User: The target is an Arc family DNA-binding protein from Paracoccus: MHRDRRQWKVSTPMPRAQVNRESDRFMLRLPEGMRNRIRVAAEANNRSMNSEMVSALEEKYPSPRIDEAVCDAIRNIEVAIDGFSSSPPSVENAKIITSLEANLEALRAIAKQLSPTG

The starting nanobody, numbered sequentially along its chain, is: QVQLQESGGGLVQPGGSLRLSCAASGTLSDILGMGWYRQAPGKERELVASISRGGRIYYAESVEGRFTISRDNVKNTLYLQMNSLKPEDTAMYYCRDLIEESWGQGTQVTVSS

The two are predicted to dock like this:
Amino acid sequence: MHRDRRQWKVSTPMPRAQVNRESDRFMLRLPEGMRNRIRVAAEANNRSMNSEMVSALEEKYPSPRIDEAVCDAIRNIEVAIDGFSSSPPSVENAKIITSLEANLEALRAIAKQLSPTG
Amino acid sequence: QVQLQESGGGLVQPGGSLRLSCAASGTLSDILGMGWYRQAPGKERELVASISRGGRIYYAESVEGRFTISRDNVKNTLYLQMNSLKPEDTAMYYCRDLIEESWGQGTQVTVSS
Repeated sequence: MHRDRRQWKVSTPMPRAQVNRESDRFMLRLPEGMRNRIRVAAEANNRSMNSEMVSALEEKYPSPRIDEAVCDAIRNIEVAIDGFSSSPPSVENAKIITSLEANLEALRAIAKQLSPTG
Repeated sequence: QVQLQESGGGLVQPGGSLRLSCAASGTLSDILGMGWYRQAPGKERELVASISRGGRIYYAESVEGRFTISRDNVKNTLYLQMNSLKPEDTAMYYCRDLIEESWGQGTQVTVSS
């Protein structure tokens, strides 16, 4: 929901990522034992608990910028395949299309790992 | 896996308008990217418009300015508003999750006097 503005105690939407560590914060209640499990994992990964939690959340809720980059790449490959397919067949074009199709398949596999569906 | 169903096609005169709908069985906002494709007789399918989960939109040059892609996460529906239709827009239209390789039945759009 909306956060308040200059009256940050009450009603300001947080700006996008800033140098200020408090620019996008909230209180989180954890079930008993979970804080310690996160601490152990963070120590194993040689990072703060905050970094550990953010990493897990980014896995579950990837940044829209990453989503856009993946979708742009898929789109660009499909457009490129369409372009080469519109030309008369040639050995060179067939090899290019085959390579683009392989890249598309790999990119779709990566994209499925970014999707929260399933 | 989200299942998608196209509707809204029909016969219109040149200059007319149609709105295509794509109803989703799952949560539309969870899909990384969605697109509208079309296939005219004797031609290969082509991407017409796409929208990412973050809202970035692409249009093919042949439809830019005439078509508008949008989604309604409350109704769980993807739309393609098609204005100033031309005979060359005649095709079977499909919506698809950009990640998936399968195609639905599509909805026919015919622009003819």

Advisor: All structures and binding changes here are computed predictions, not laboratory measurements.

User: What do R56E and Y58H do in the nanobody's CDR2?

Advisor: The variant is expected to be a weaker binder. It reverses one charge and shrinks an aromatic ring, but neither it nor the starting design docks convincingly, so contacts cannot explain the drop. The starting design remains the template.

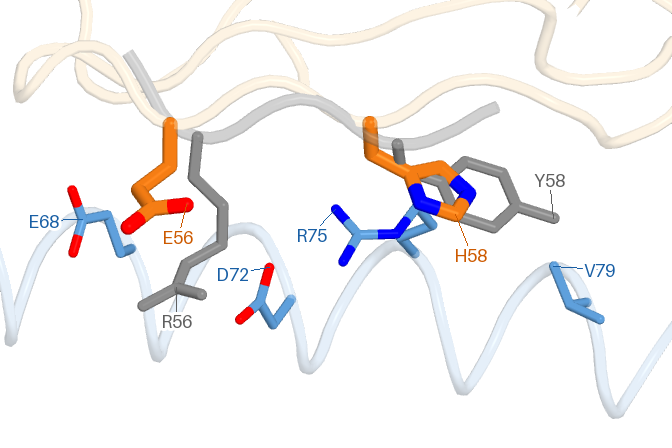
R56E and Y58H with target Glu68, Asp72, Arg75 and Val79; old side chains are gray, new ones orange and target residues blue. Each close-up shows one of several predicted models, with close polar atoms joined by dashes; the text goes by what most predictions agree on, which may be fewer bonds.

User: What about L32K in CDR1 with R53K in CDR2?

Advisor: Weaker binding is again predicted. Position 32 trades a hydrophobic side chain for a charged one, while 53 stays positive. There is still no reliable placement to interpret, and the template is unchanged.

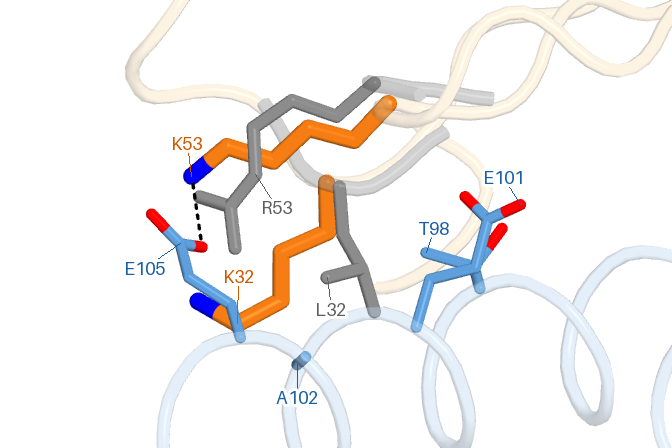
L32K and R53K with target Thr98, Glu101, Ala102 and Glu105, the old binder overlaid on the new pose.

User: And L98M with E101G in CDR3?

Advisor: This is expected to be a much stronger binder, and it becomes the template. A defined pose appears, with the binder's Met98 against target Ile74 and Arg75 and its backbone hydrogen-bonded to target Arg108. Gly101 makes no lasting contact. Flexible methionine may fit this helical surface better than branched leucine, or glycine may let the loop settle; their contributions cannot be separated.

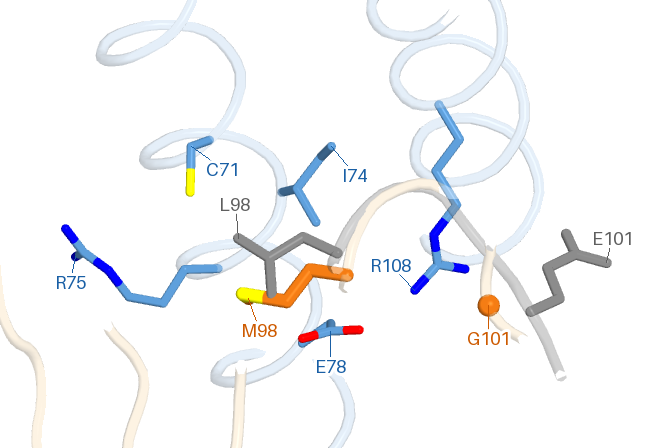
L98M and E101G with target Cys71, Ile74, Arg75, Glu78 and Arg108.

User: How does M98L with E100R fare?

Advisor: It is predicted to bind much more weakly. The docking becomes uncertain, leaving no support for Met98's contacts or for the binder's Glu100 resting on target Lys112. Both designs with Leu98 and the original Glu101 also lacked a clear pose, so the returning leucine is a suspect, though the charge reversal could contribute.

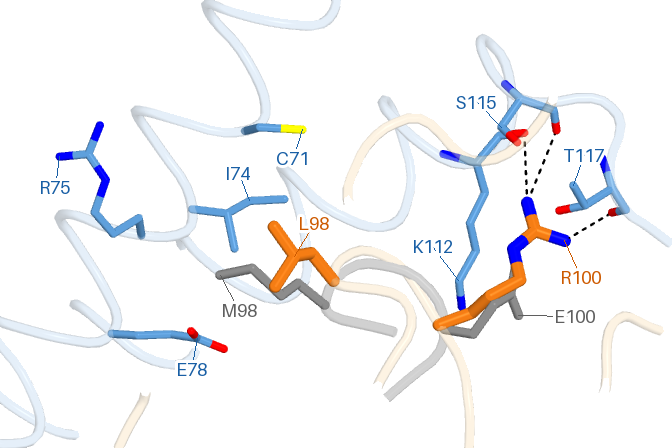
M98L and E100R with target Cys71, Ile74, Arg75, Glu78, Lys112, Ser115 and Thr117.

User: What happens with R96Q and E100W, both in CDR3?

Advisor: Expect a much weaker binder, although it still docks. The binder's Arg96 forms a salt bridge with target Glu78, despite lying near positive Arg108; Gln96 merely grazes that arginine. Trp100 keeps contact with target Lys112 and adds Gly118. Elsewhere, binder Leu47, Arg53 and Arg56 gain packing, while Gly54 loses its backbone hydrogen bond to target Glu68. Extra packing apparently cannot replace the lost polar interactions.

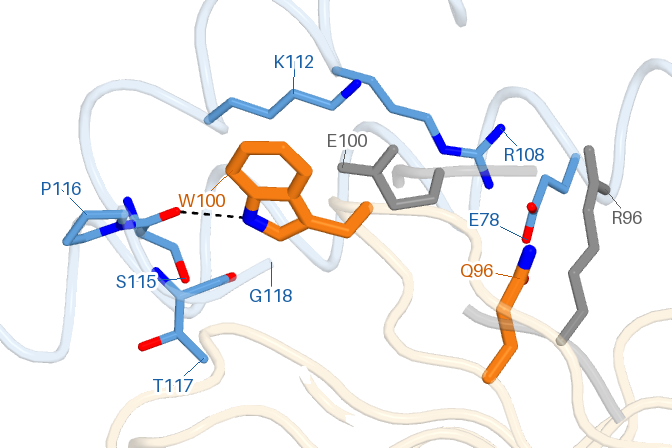
R96Q and E100W with target Glu78, Arg108, Lys112 and Ser115 through Gly118.

User: Back in CDR2, what about S52K and Y58Q?

Advisor: The prediction is much weaker binding, with no dependable pose. In the template, Ser52 hydrogen-bonds to target Glu68 and touches Cys71, while Tyr58 lies against target Arg75 and Val79. Lysine may be too long for the serine's space, and glutamine lacks the ring's broad face.

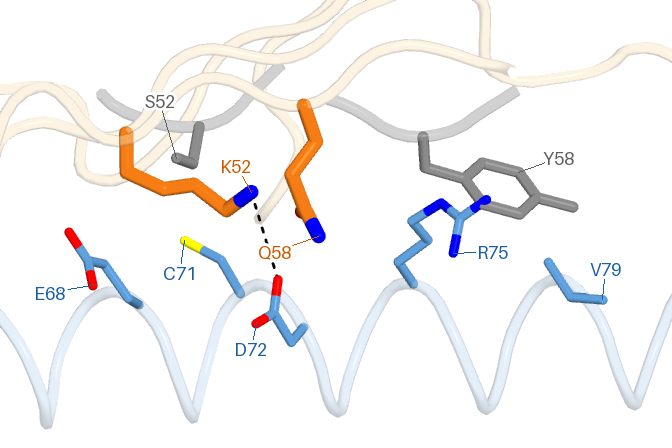
S52K and Y58Q with target Glu68, Cys71, Asp72, Arg75 and Val79.

User: What do M98W and I99M do to CDR3?

Advisor: They give what is expected to be a much weaker binder. The template's Met98 contacts target Ile74 and Arg75, and its Ile99 contacts target Ala111, but the variant finds no settled position. Both replacements are hydrophobic, which suggests that shape matters here too.

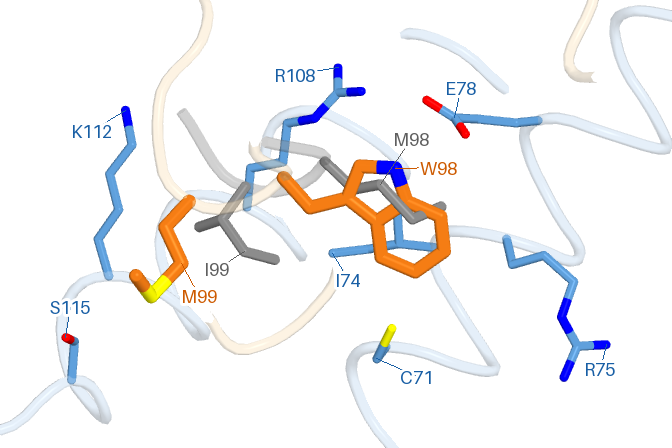
M98W and I99M overlaid on the earlier pose, with target Cys71, Ile74, Arg75, Glu78, Arg108, Lys112 and Ser115.

User: And L32N in CDR1 with S50G in CDR2?

Advisor: Predicted binding falls sharply, and the pose becomes unreliable. The binder's Leu32 sits against target Asp67 and Ala111, whereas its Ser50 only brushes target Arg75. Polar asparagine may be a poor substitute for leucine's packing, but removing the serine side chain could also matter.

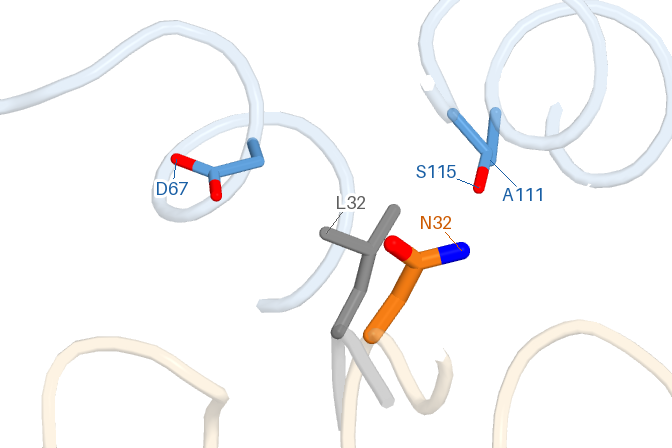
L32N overlaid on the earlier pose, with target Asp67, Ala111 and Ser115.

User: How about S52R with R56L?

Advisor: This too is expected to be a much weaker binder, without a clear docking position. The template's Arg56 forms salt bridges with target Glu68 and Asp72, which leucine cannot make. An arginine at 52 preserves the loop's charge, but probably crowds the spot where serine meets target Glu68 and Cys71.

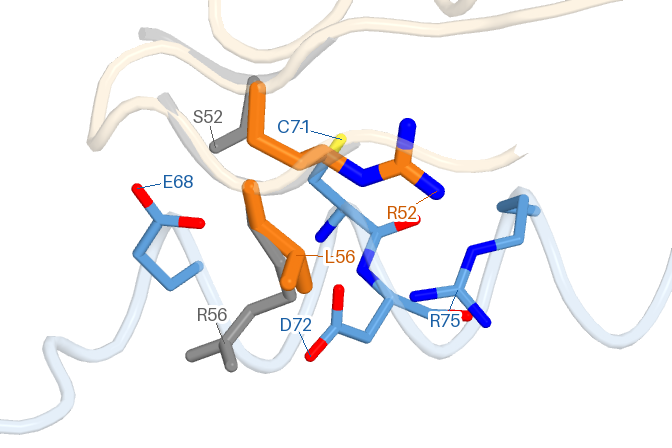
S52R and R56L overlaid on the earlier pose, with target Glu68, Cys71, Asp72 and Arg75.

User: What about S52V with Y58F?

Advisor: A weaker binder is expected, though the pose survives. The binder's Val52 touches target Glu68 and Cys71 but cannot make serine's hydrogen bond, and Phe58 keeps target Arg75 while losing Val79. Binder Gly54 also loses its bond to Glu68. New contacts, from binder Leu47 to target Arg75 and a salt bridge from binder Glu100 to target Lys112, seem not to compensate.

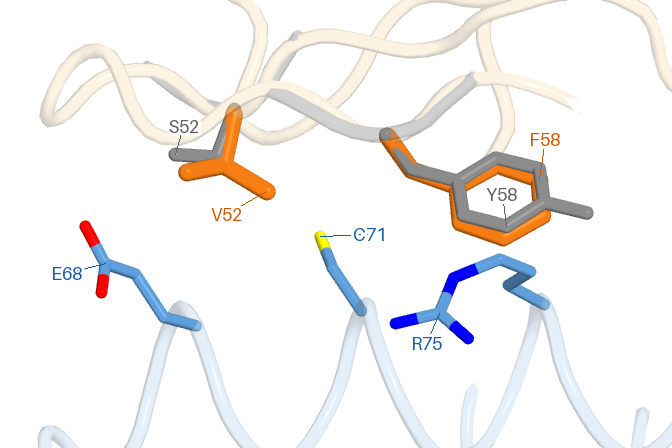
S52V and Y58F with target Glu68, Cys71 and Arg75, the old binder overlaid on the new pose.

User: What is the effect of R56K with I99R?

Advisor: The variant is predicted to be a much weaker binder and cannot be placed reliably. Lysine keeps the charge at 56 but may not span target Glu68 and Asp72 as arginine does. At 99, a positive side chain replaces the isoleucine on target Ala111, where the target's Arg108 and Lys112 could repel it.

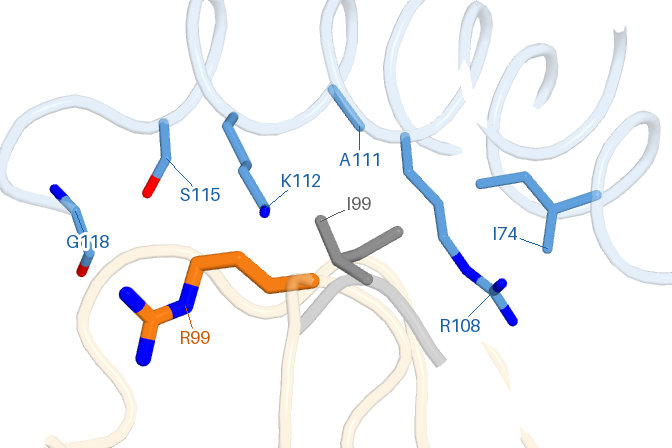
I99R overlaid on the earlier pose, with target Ile74, Arg108, Ala111, Lys112, Ser115 and Gly118.

User: And G54Y in CDR2 with M98D in CDR3?

Advisor: Much weaker binding is expected, and the docking is unresolved. The template's Gly54 bonds to target Glu68 through its backbone, an arrangement tyrosine might distort. Aspartate at 98 would put a short, charged group where methionine covers the target's hydrophobic Ile74.

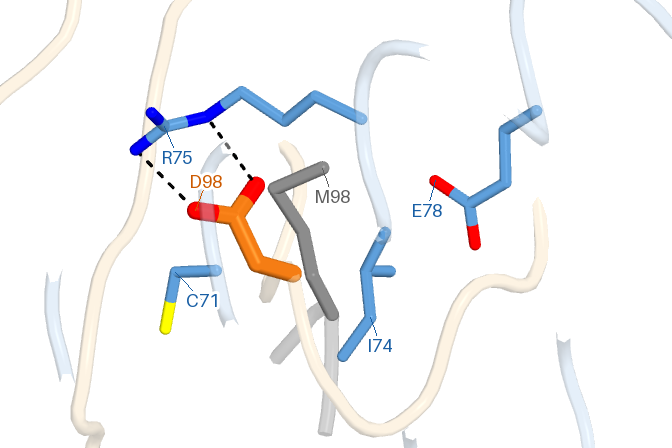
M98D with target Cys71, Ile74, Arg75 and Glu78.

User: How do Y58H and I99P fare?

Advisor: They make for a much weaker predicted binder with no trustworthy pose. Histidine offers less ring surface than tyrosine to target Arg75 and Val79. Proline replaces isoleucine's contact with target Ala111 with a backbone constraint that may bend CDR3 out of place.

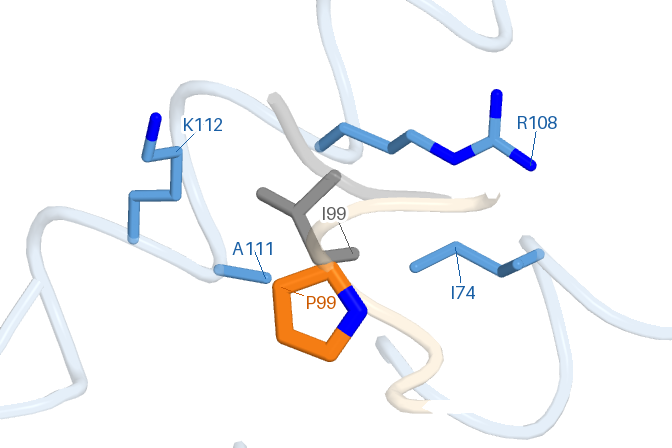
I99P with target Ile74, Arg108, Ala111 and Lys112.

User: What about R53H with M98D?

Advisor: Again the expectation is a much weaker binder that does not dock clearly. The template's Arg53 forms a salt bridge with target Asp67, which shorter, mostly neutral histidine is unlikely to keep. Both variants with Asp98 lose the pose, consistent with a poor fit beside target Ile74, although each carries a second change.

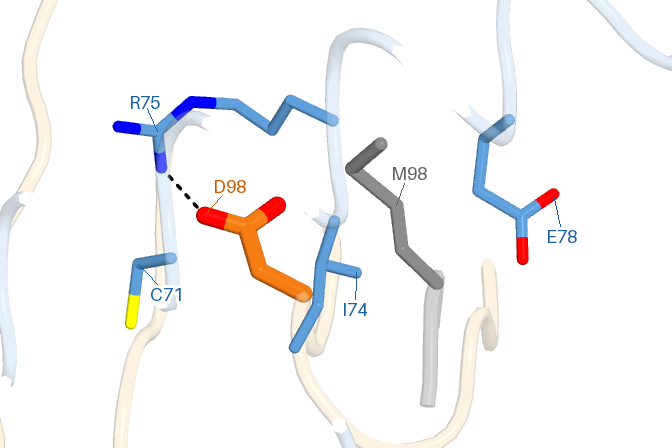
M98D with target Cys71, Ile74, Arg75 and Glu78.

User: And S50Q with G54L in CDR2?

Advisor: Binding is predicted to be much weaker, and no firm pose emerges. Both changes enlarge small residues: Ser50, which skims target Arg75, and Gly54, whose backbone bonds to target Glu68. As with Tyr54, the loop may lack room for a side chain or need glycine's flexibility.

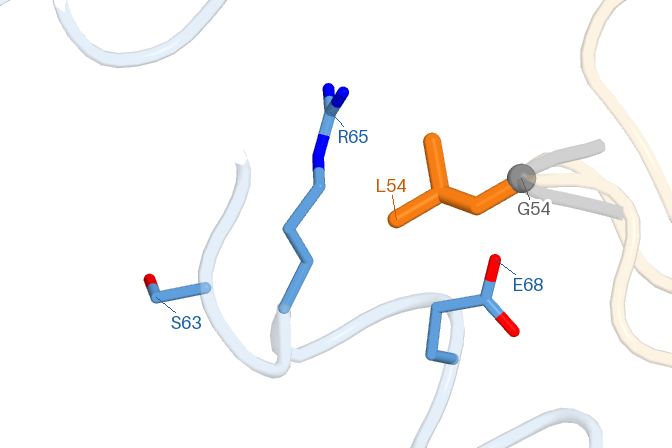
G54L overlaid on the earlier pose, with target Ser63, Arg65 and Glu68.

User: What do D30S and G33L do in CDR1?

Advisor: This variant is expected to be a stronger binder and becomes the template. Where the binder's Gly33 hardly reaches target Cys71, Leu33 packs against both Cys71 and Ile74, plausibly filling a hydrophobic gap. Binder Met98 shifts from target Arg75 to Glu78, and binder Arg56 adds packing on target Glu68. Position 30 has no stable contact before or after, though losing its negative charge could also help.

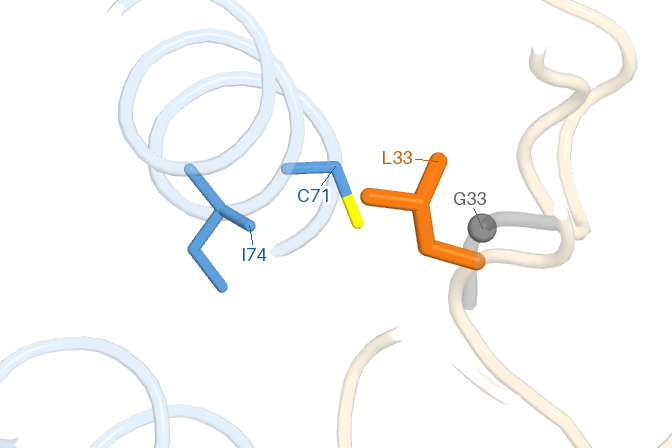
G33L with target Cys71 and Ile74.

User: On that template, what about S50G with Y58F?

Advisor: It is expected to be a much weaker binder, while still docking. Gly50 gives up serine's light touch on target Arg75, and Phe58 again keeps that arginine but loses target Val79, suggesting that reach matters at 58. These small contact losses do not fully explain so large a drop.

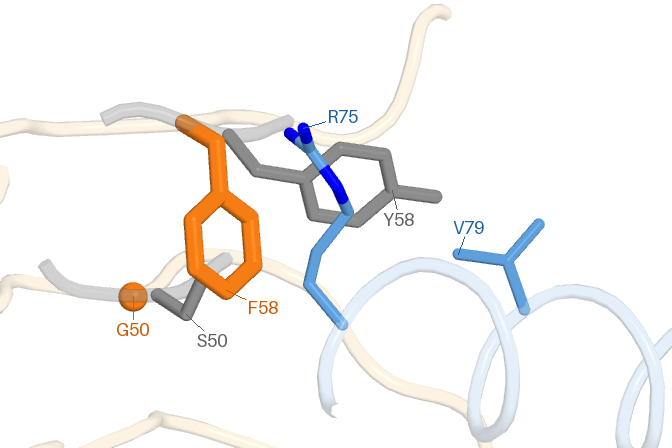
S50G and Y58F with target Arg75 and Val79.

User: How about Y58W with E100R?

Advisor: A stronger binder is predicted, and both changes enter the template. Trp58 holds target Arg75 and Val79 as tyrosine does, with a broader ring. Arg100 keeps the packing on target Lys112 and adds a hydrogen bond to the backbone of target Ser115. Either could supply the gain. Arginine's fit here also points further toward Leu98 as the problem in the earlier pairing, although the template has changed since.

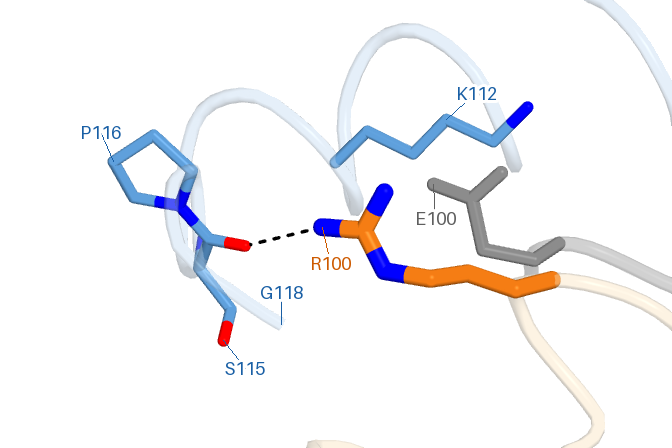
E100R with target Lys112, Ser115, Pro116 and Gly118.

User: And R56Y with R96D?

Advisor: The result is expected to be a much weaker binder, with no credible pose. Tyrosine cannot form Arg56's salt bridges to target Glu68 and Asp72, and aspartate at 96 would face target Glu78 with a like charge. Neither change is kept.

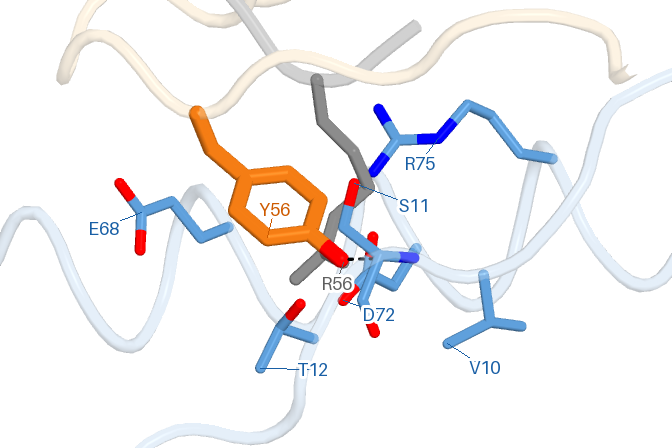
R56Y with target Val10, Ser11, Thr12, Glu68, Asp72 and Arg75.

User: Which design is best overall?

Advisor: It carries D30S, G33L, Y58W, L98M, E100R and E101G. It is expected to be a much stronger binder than the starting design, though its modelled interface is only moderately certain.

Its sequence is: QVQLQESGGGLVQPGGSLRLSCAASGTLSSILLMGWYRQAPGKERELVASISRGGRIWYAESVEGRFTISRDNVKNTLYLQMNSLKPEDTAMYYCRDMIRGSWGQGTQVTVSS

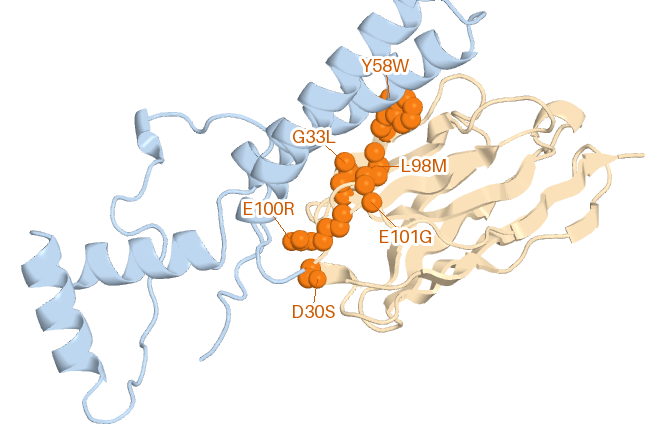
The final complex, with the target pale blue, the binder pale orange and side chains that differ from the start as orange spheres.

User: What does this target want from a binder?

Advisor: The predictions favor arginines facing its acidic residues: binder Arg53 at target Asp67, Arg56 at Glu68 and Asp72, and Arg96 at Glu78. They also favor well-fitted hydrophobic side chains: binder Leu33 on target Cys71 and Ile74, Leu32 on Cys71, Ala111 and Leu114, and Ile99 on Ala111 and Lys112. Binder position 58 suits a large aromatic reaching both Arg75 and Val79 of the target, and 98 suits flexible methionine, packed against target Glu78 with its backbone bonded to Arg108.

Hydrogen bonds complete the modelled site. Binder Ser52 meets target Glu68, while binder Arg53, Arg100 and the Ser30 backbone converge on target Ser115. In the framework, which was never varied, Tyr37 bonds to target Glu78, and Glu46 and Leu47 contact target Asp82.

Since every variant pairs two changes, single-position lessons remain inferences. With that caution, the predictions argue against replacing the arginines at 53, 56 and 96, shrinking the ring at 58, putting polar or charged groups at 32, 98 or 99, and swapping Ser50, Ser52 or Gly54, especially for anything bulky.